Biochemist: The target is an AAA+ ATPase domain-containing protein from the Cyanobacteriota/Melainabacteria group.

Target sequence: MKNIFLTGKPGCGKTSLIKEIIFRLKDTKAEGFFTSEIREKGERKGFKITSLSGKEAVMAHVDFESPFKVSKYKVSVENLEKIGLGSLNKAIQEADLIVIDEIGKMELFSERIKQAILDALESPKRVLGTITQSDIKFANEIKRRKDTLILEVTRENREELVNRIVKLIYG

Starting minibinder: MTEEEIVRRVRRAIAYLEGSRDPMSDEEFDELFEIMRDFLERSPDSALYIELMRAFKRYVRRNR

In silico complex, binder last:
């Protein structure tokens, strides 16, 4: 399988699992992006996007003004594209492993991000990422690709998945 | 262990990786992986993770 995507409940450790895998892949150059929560005094206020080259921006925030929203979080498509497109384009050109965390509701507001994701999936490069459990047509089409493996992360299978995915990528 | 202590351990690991010219022993390697795993369990800062990951990858390239 060329493309591997993790699913699972929020907070099940999908992002941490990908970070551990990348770390264990000693000789593999990884590029792409992570997303993470922004918390202020213990309360989640938004999300940031961080490229593996270290560039980051606030992707979504309760205080933003935008017509693009998921729950109370307003999405900056501009910031999403600045970091997300830059990192995916670099990954397609230069990396051994393309990292996409996450193919989700916020990321899919951008048609340019959708196209960059498809370009990564069609490339000869391996893709490792996370994908929403939500019933979204674009995400569902990715899950049905014959070159794509979907793995659900649970607390019980984390170590097994790390070992399995490292073996699949090296193997 | 506090989040501050975990961050200090990660930063010491980064400094070691950036300064080291010698291959790590198996024990040192095991210790590095434990530091990384402990950091990831505490909802890690992506920026600091990237610093650690890049330092480790550069170290590996130098010591092939």
């Amino acid at each position: 399988m060329k493309n591997i995507f993790l699913t699972g409940k929020p907070g099940c450790g999908k992002t941490s699992l990908i970070k551990e895998i990348i770390f264990r892949l000693k000789d593999t150059k990884a590029e792409g992006f992570f997303t993470s929560e922004i918390r202020e005094k213990g309360e989640r206020k938004g999300f940031k996007i961080t490229s593996l080259s270290g560039k980051e921006a606030v992707m979504a925030h309760v205080d933003f003004e935008s017509p693009f929203k998921v729950s109370k979080y307003k999405v900056s498509v501009e910031n999403l594209e600045k970091i997300g497109l830059g990192s995916l384009n670099k990954a397609i050109q230069e990396a051994d492993l393309i990292v996409i965390d996450e193919i989700g509701k916020m990321e899919l507001f951008s048609e340019r991000i959708k196209q960059a994701i498809l370009d990564a999936l069609e490339s000869p490069k391996r893709v490792l990422g996370t994908i929403t459990q939500s019933d979204i047509k674009f995400a569902n089409e990715i899950k049905r690709r014959k070159d794509t493996l979907i793995l659900e992360v649970t607390r019980e299978n984390r170590e097994e998945l790390v070992n399995r995915i490292v073996k699949l990528i090296y193997g | 262990m506090t989040e501050e202590e975990i961050v200090r351990r990660v930063r010491r690991a980064i400094a070691y990786l950036e300064g080291s010219r010698d291959p790590m022993s198996d024990e040192e390697f095991d210790e590095l992986f434990e530091i990384m795993r402990d950091f990831l369990e505490r909802s890690p800062d992506s920026a600091l993770y990237i610093e650690l990951m890049r330092a480790f990858k550069r170290y590996v390239r130098r010591n092939r």

Structural biologist: All the structures and binding effects here are computed by a prediction model, and none is measured in a laboratory.

Biochemist: What happens with D45V and R64S together?

Structural biologist: A large predicted loss. The binder's loop residues Asp45 and Arg64 form salt bridges with target Lys48 and Asp27, respectively. With both charges removed, the candidate cannot be placed reliably, and either edit could be responsible.

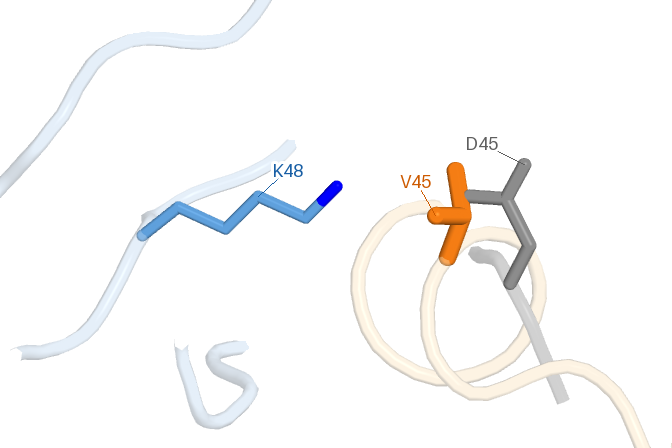
D45V overlaid on the earlier pose near Lys48, with the old side chain gray, the new one orange and target residues blue. In every panel, a dashed line is a polar contact in that particular model; only those that persist from model to model count as bonds in the text.

Biochemist: And D45I alone?

Structural biologist: Again the predicted loss is large, and the binding position is uncertain. Isoleucine cannot pair with target Lys48, which suggests that the aspartate's charge matters.

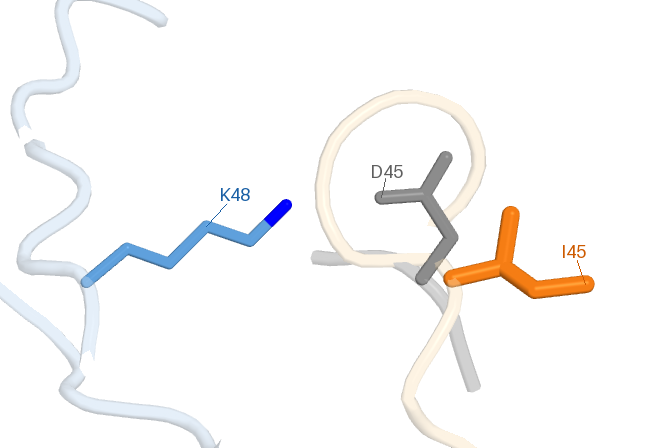
D45I overlaid on the earlier pose, with target Lys48.

Biochemist: How about L32D with D45N?

Structural biologist: The pair brings a large predicted loss and no dependable placement. Binder Leu32, in the second helix, rests against target Phe23, a poor neighbor for a charged aspartate. Asparagine at 45 also gives up the salt bridge, so the causes cannot be separated.

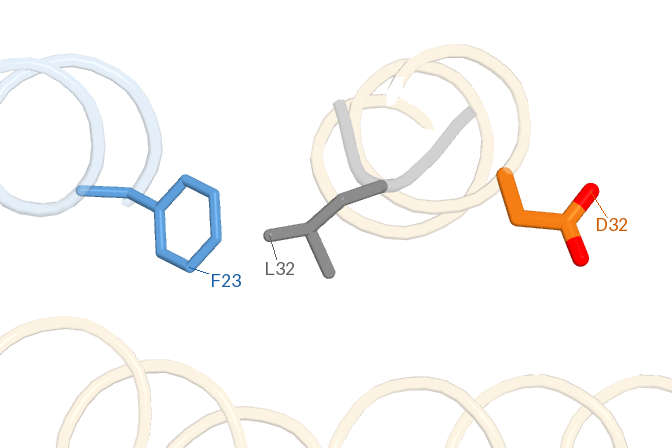
L32D overlaid on the earlier pose, with target Phe23.

Biochemist: What does M36F do?

Structural biologist: It gives a large predicted loss. Binder Met36 lies against Glu20 and Phe23 on a target helix. A rigid ring may fit less well there than flexible methionine, though the candidate's pose is too uncertain to tell.

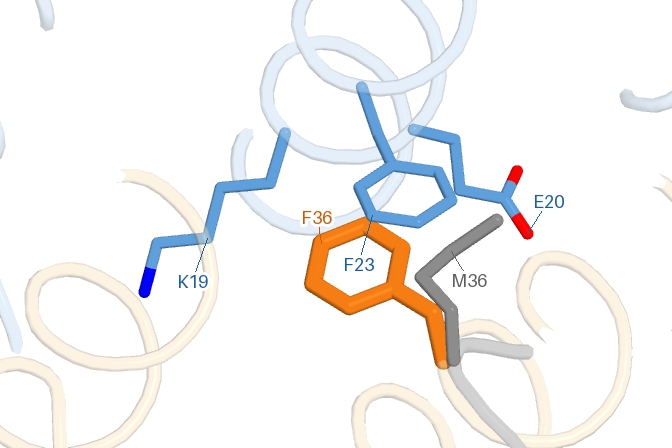
M36F with target Lys19, Glu20 and Phe23.

Biochemist: And F33R, on the same binder helix?

Structural biologist: Essentially no predicted change, so it is not kept. Binder Phe33 touches target Phe23 and Arg24. Arginine keeps the Phe23 contact but puts a positive charge near Arg24. Binder Phe29 gains contact with Phe23 while some contacts elsewhere drop away, so the effects may offset.

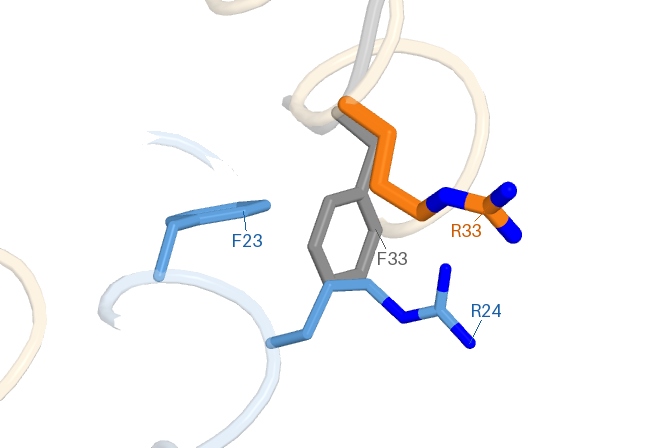
F33R with target Phe23 and Arg24.

Biochemist: What about M53L, in the third helix?

Structural biologist: That is a predicted gain, and it becomes the running best. Binder Met53 only grazes target Ile22, Phe23 and Leu52, whereas leucine settles against Ile22 and Phe23. Its branched shape probably fits this hydrophobic patch more snugly.

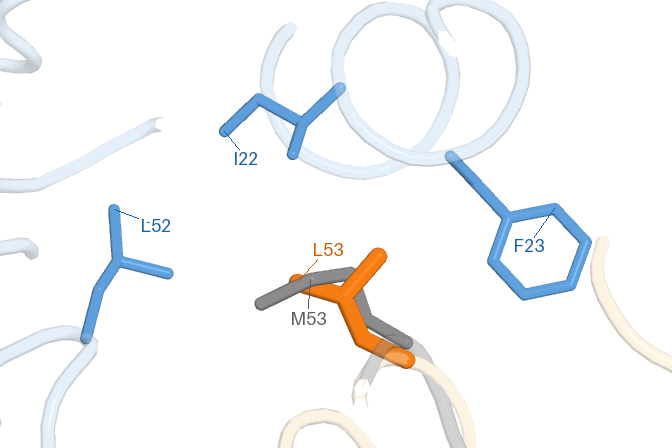
M53L with target Ile22, Phe23 and Leu52.

Biochemist: How do Y49N and F56L fare?

Structural biologist: They produce a large predicted loss, with no trustworthy pose. Binder Tyr49 hydrogen-bonds to the backbone of target Lys19 and lies against that residue and Phe34. Binder Phe56 meets target Phe23 and Lys26. Both rings disappear together, so neither edit can be singled out.

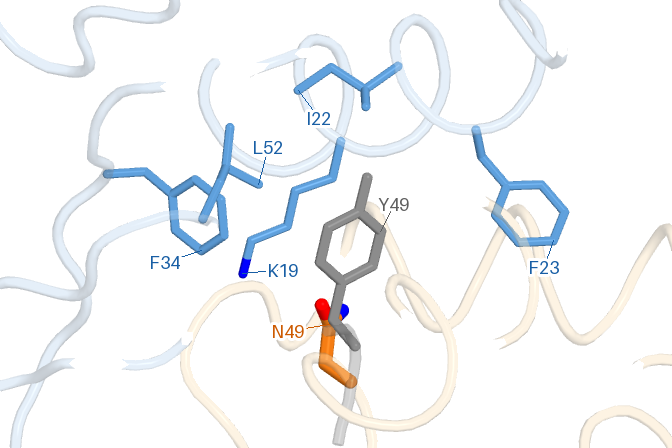
Y49N overlaid on the earlier pose, with target Lys19, Ile22, Phe23, Phe34 and Leu52.

Biochemist: And F56Y?

Structural biologist: A predicted gain, carried forward alongside M53L. Tyrosine touches target Phe23 and Lys26 just as phenylalanine does, so the contacts do not explain the improvement.

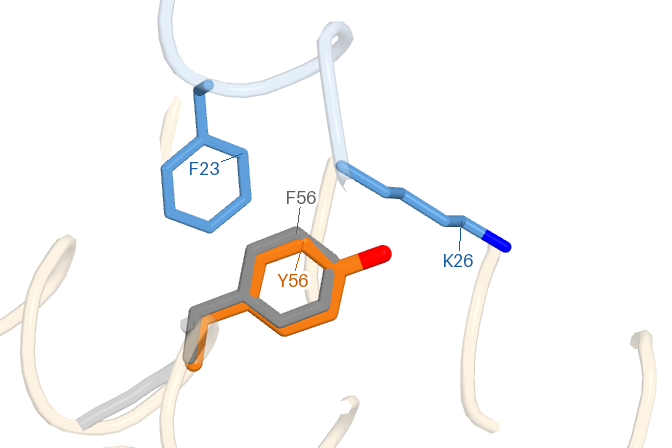
F56Y with target Phe23 and Lys26.

Biochemist: What comes of Y56F with K57V?

Structural biologist: The predicted loss is large, and the pose becomes unreliable. Binder Lys57 only brushes target Ile22, Leu25, Lys26 and Thr28 in the running best, though it bonds to backbone there in the starting design. Restoring Phe56 merely recovers an earlier, well-tolerated state, which points to valine, a short residue that helices disfavor.

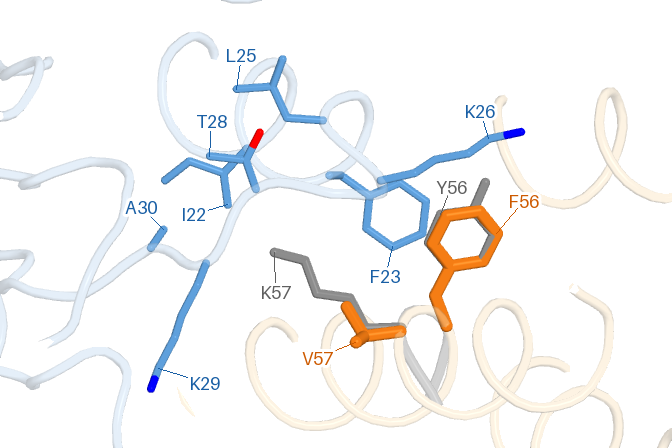
K57V and Y56F overlaid on the earlier pose, with target Ile22, Phe23, Leu25, Lys26 and Thr28 among the residues drawn.

Biochemist: And R54V?

Structural biologist: This candidate shows a large predicted loss and no clear binding position. Binder Arg54 hydrogen-bonds to the backbone of Ser53 in a target loop. Valine's side chain cannot do that, and it may also unsettle the binder's third helix.

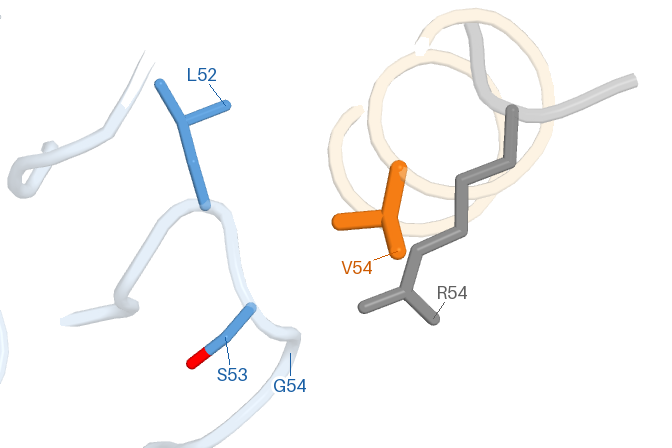
R54V with target Leu52, Ser53 and Gly54.

Biochemist: What about R37Y with K57Y?

Structural biologist: Together they cause a large predicted loss. Binder Tyr37 still touches target Glu20 but lacks arginine's salt bridge. Binder Tyr57 reaches further along the target, bonding to the backbone of Thr28 and Ala30 and touching Lys29. Meanwhile binder Met36, Ser46 and Tyr56 lose contact with target Glu20, Thr50 and Phe23, respectively. The new bonds may come at the expense of the overall fit.

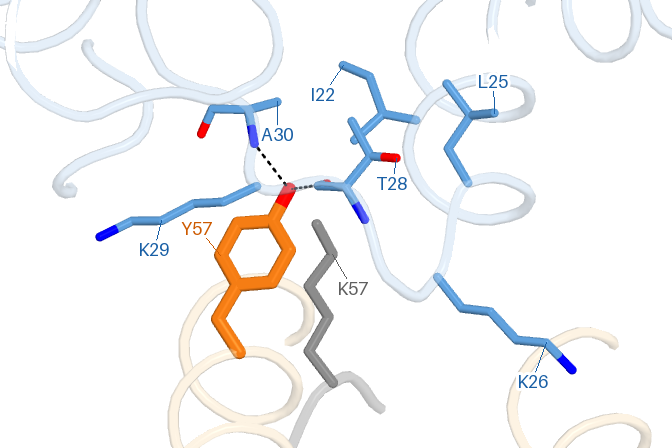
K57Y with target Lys26, Thr28, Lys29 and Ala30 among the residues drawn.

Biochemist: How does M36F do on the present running best?

Structural biologist: It is a large predicted loss here too. The ring touches target Glu20 and Phe23, as methionine does, so the contacts offer no explanation. Seeing the loss in both backgrounds suggests that methionine's shape suits this spot better.

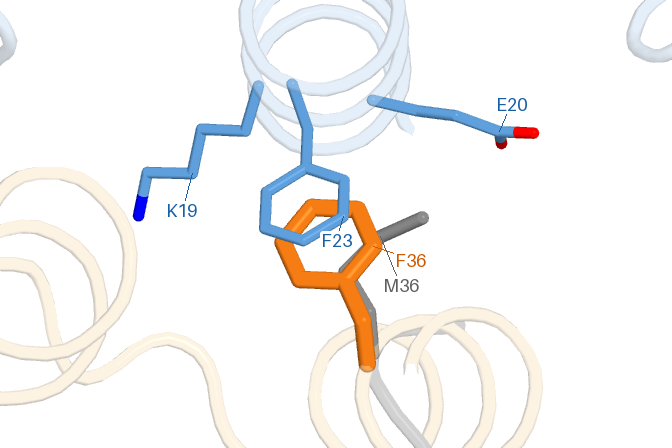
M36F with target Lys19, Glu20 and Phe23.

Biochemist: And Y49D?

Structural biologist: A large predicted loss, leaving the placement in doubt. Aspartate might seem a match for target Lys19, but binder Tyr49 also lies against target Phe34. A short, charged side chain probably cannot replace the ring's packing.

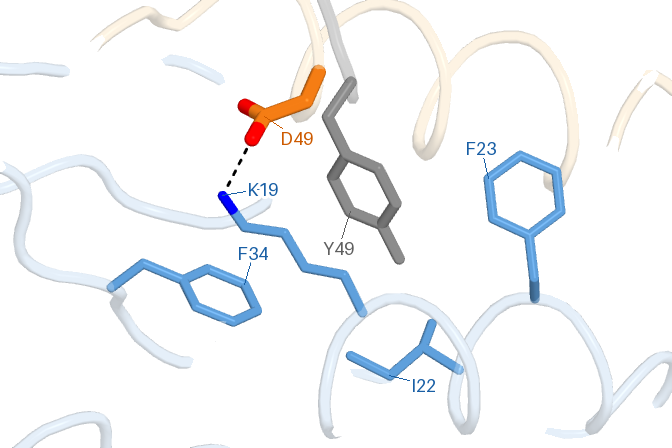
Y49D overlaid on the earlier pose, with target Lys19, Ile22, Phe23 and Phe34.

Biochemist: What happens with F33Y and R54H?

Structural biologist: They give a predicted gain, and both join the running best. Binder Tyr33 keeps the ring contacts with target Phe23 and Arg24, and now touches and hydrogen-bonds to Glu20. Binder His54 trades arginine's bond to the backbone of target Ser53 for one to that of target Leu52, while resting against Ser53. Binder Arg37 also no longer sits near the like charge of target Arg24. Either edit, or both, could account for the gain.

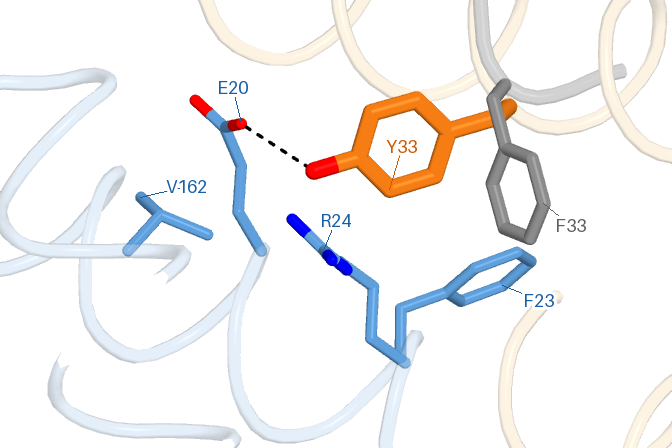
F33Y with target Glu20, Phe23, Arg24 and Val162.

Biochemist: How about Y49F with K57H?

Structural biologist: The prediction is about level, so the running best stays. Binder Phe49 loses the bond to target Lys19 but still lies against it, and touches Phe23 in place of Phe34. Binder His57 keeps contact with target Lys26 but drops lysine's bonds to the backbone of Ile22, Leu25 and Lys26. New contacts from binder Leu40 to target Ser16 and Glu20 may compensate. At 49, the ring seems to matter more than the hydroxyl.

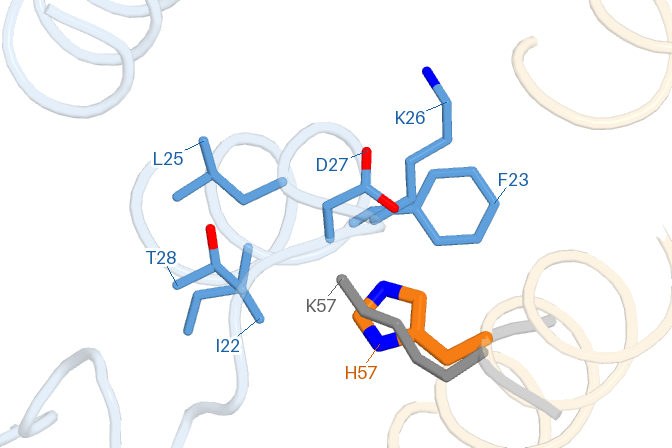
K57H with target Ile22, Phe23, Leu25, Lys26, Asp27 and Thr28.

Biochemist: And R37K?

Structural biologist: No appreciable predicted change, and arginine stays. Lysine still rests against target Glu20 but forms no salt bridge, so that bridge appears dispensable, at least with binder Tyr33 bonding to Glu20.

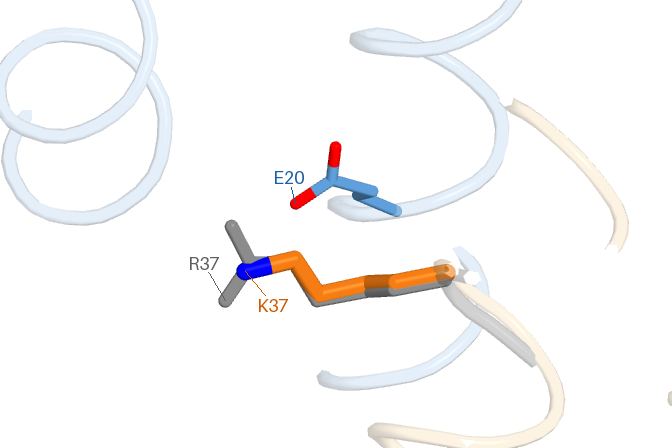
R37K with target Glu20.

Biochemist: What does K57H do alone?

Structural biologist: Predicted binding holds steady, and the edit is not adopted. Histidine again keeps the contact with target Lys26 without the backbone bonds, suggesting that those bonds contribute little.

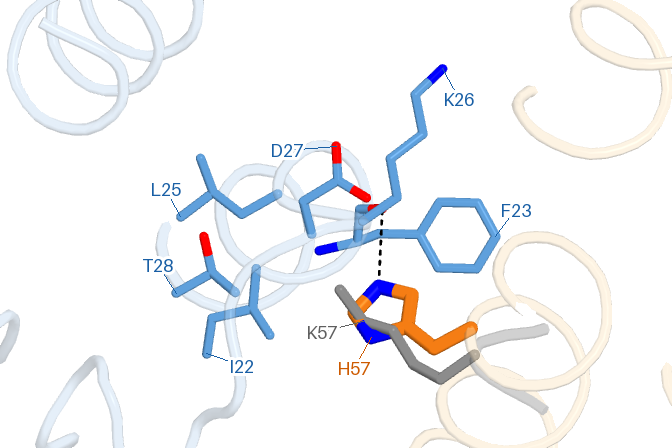
K57H with target Ile22, Phe23, Leu25, Lys26, Asp27 and Thr28.

Biochemist: And A47K?

Structural biologist: The result is a large predicted loss. Binder Ala47 hardly reaches Glu56 on a target strand. Lysine lies against it without forming a salt bridge, and binder Tyr33 loses its packing with target Glu20. The longer side chain may nudge the binder out of position, but the contacts do not fully explain so large a drop.

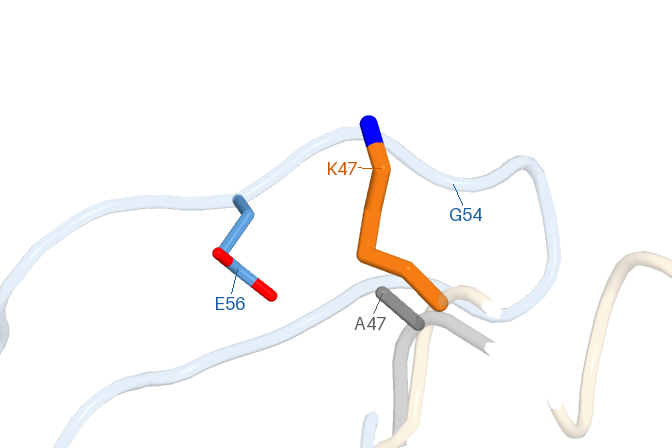
A47K with target Gly54 and Glu56.

Biochemist: Which design comes out best overall?

Structural biologist: The one carrying M53L, F56Y, F33Y and R54H. It shows a large predicted gain over the start, and its interface is modelled with confidence.

Final sequence: MTEEEIVRRVRRAIAYLEGSRDPMSDEEFDELYEIMRDFLERSPDSALYIELLHAYKRYVRRNR

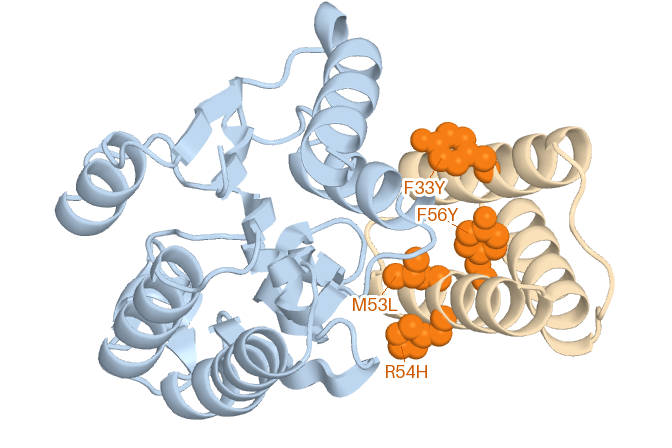
The final complex, with the target pale blue, the binder pale orange and side chains that differ from the start as orange spheres.

Biochemist: So what does this target want from a binder?

Structural biologist: The predictions favor a hydrophobic cradle around target Phe23, built from binder Phe29, Leu32, Tyr33, Met36, Leu52, Leu53 and Tyr56. Within it they prefer methionine to phenylalanine at 36, leucine to methionine at 53, and tyrosine to phenylalanine at 56. Beside target Lys19, binder position 49 appears to need an aromatic ring.

Around that core, they favor aspartate at 45 facing target Lys48, and the pairing of Tyr33 and His54, which bond to target Glu20 and the backbone of target Leu52. Binder position 37 accepts arginine or lysine, and 57 accepts lysine or histidine.

They disfavor isoleucine at 45, aspartate at 49, valine at 54 and probably at 57, and lysine in place of the small alanine at 47. An opposite charge nearby or an extra hydrogen bond does not guarantee a predicted gain, and seems to help only if the rest of the interface stays seated.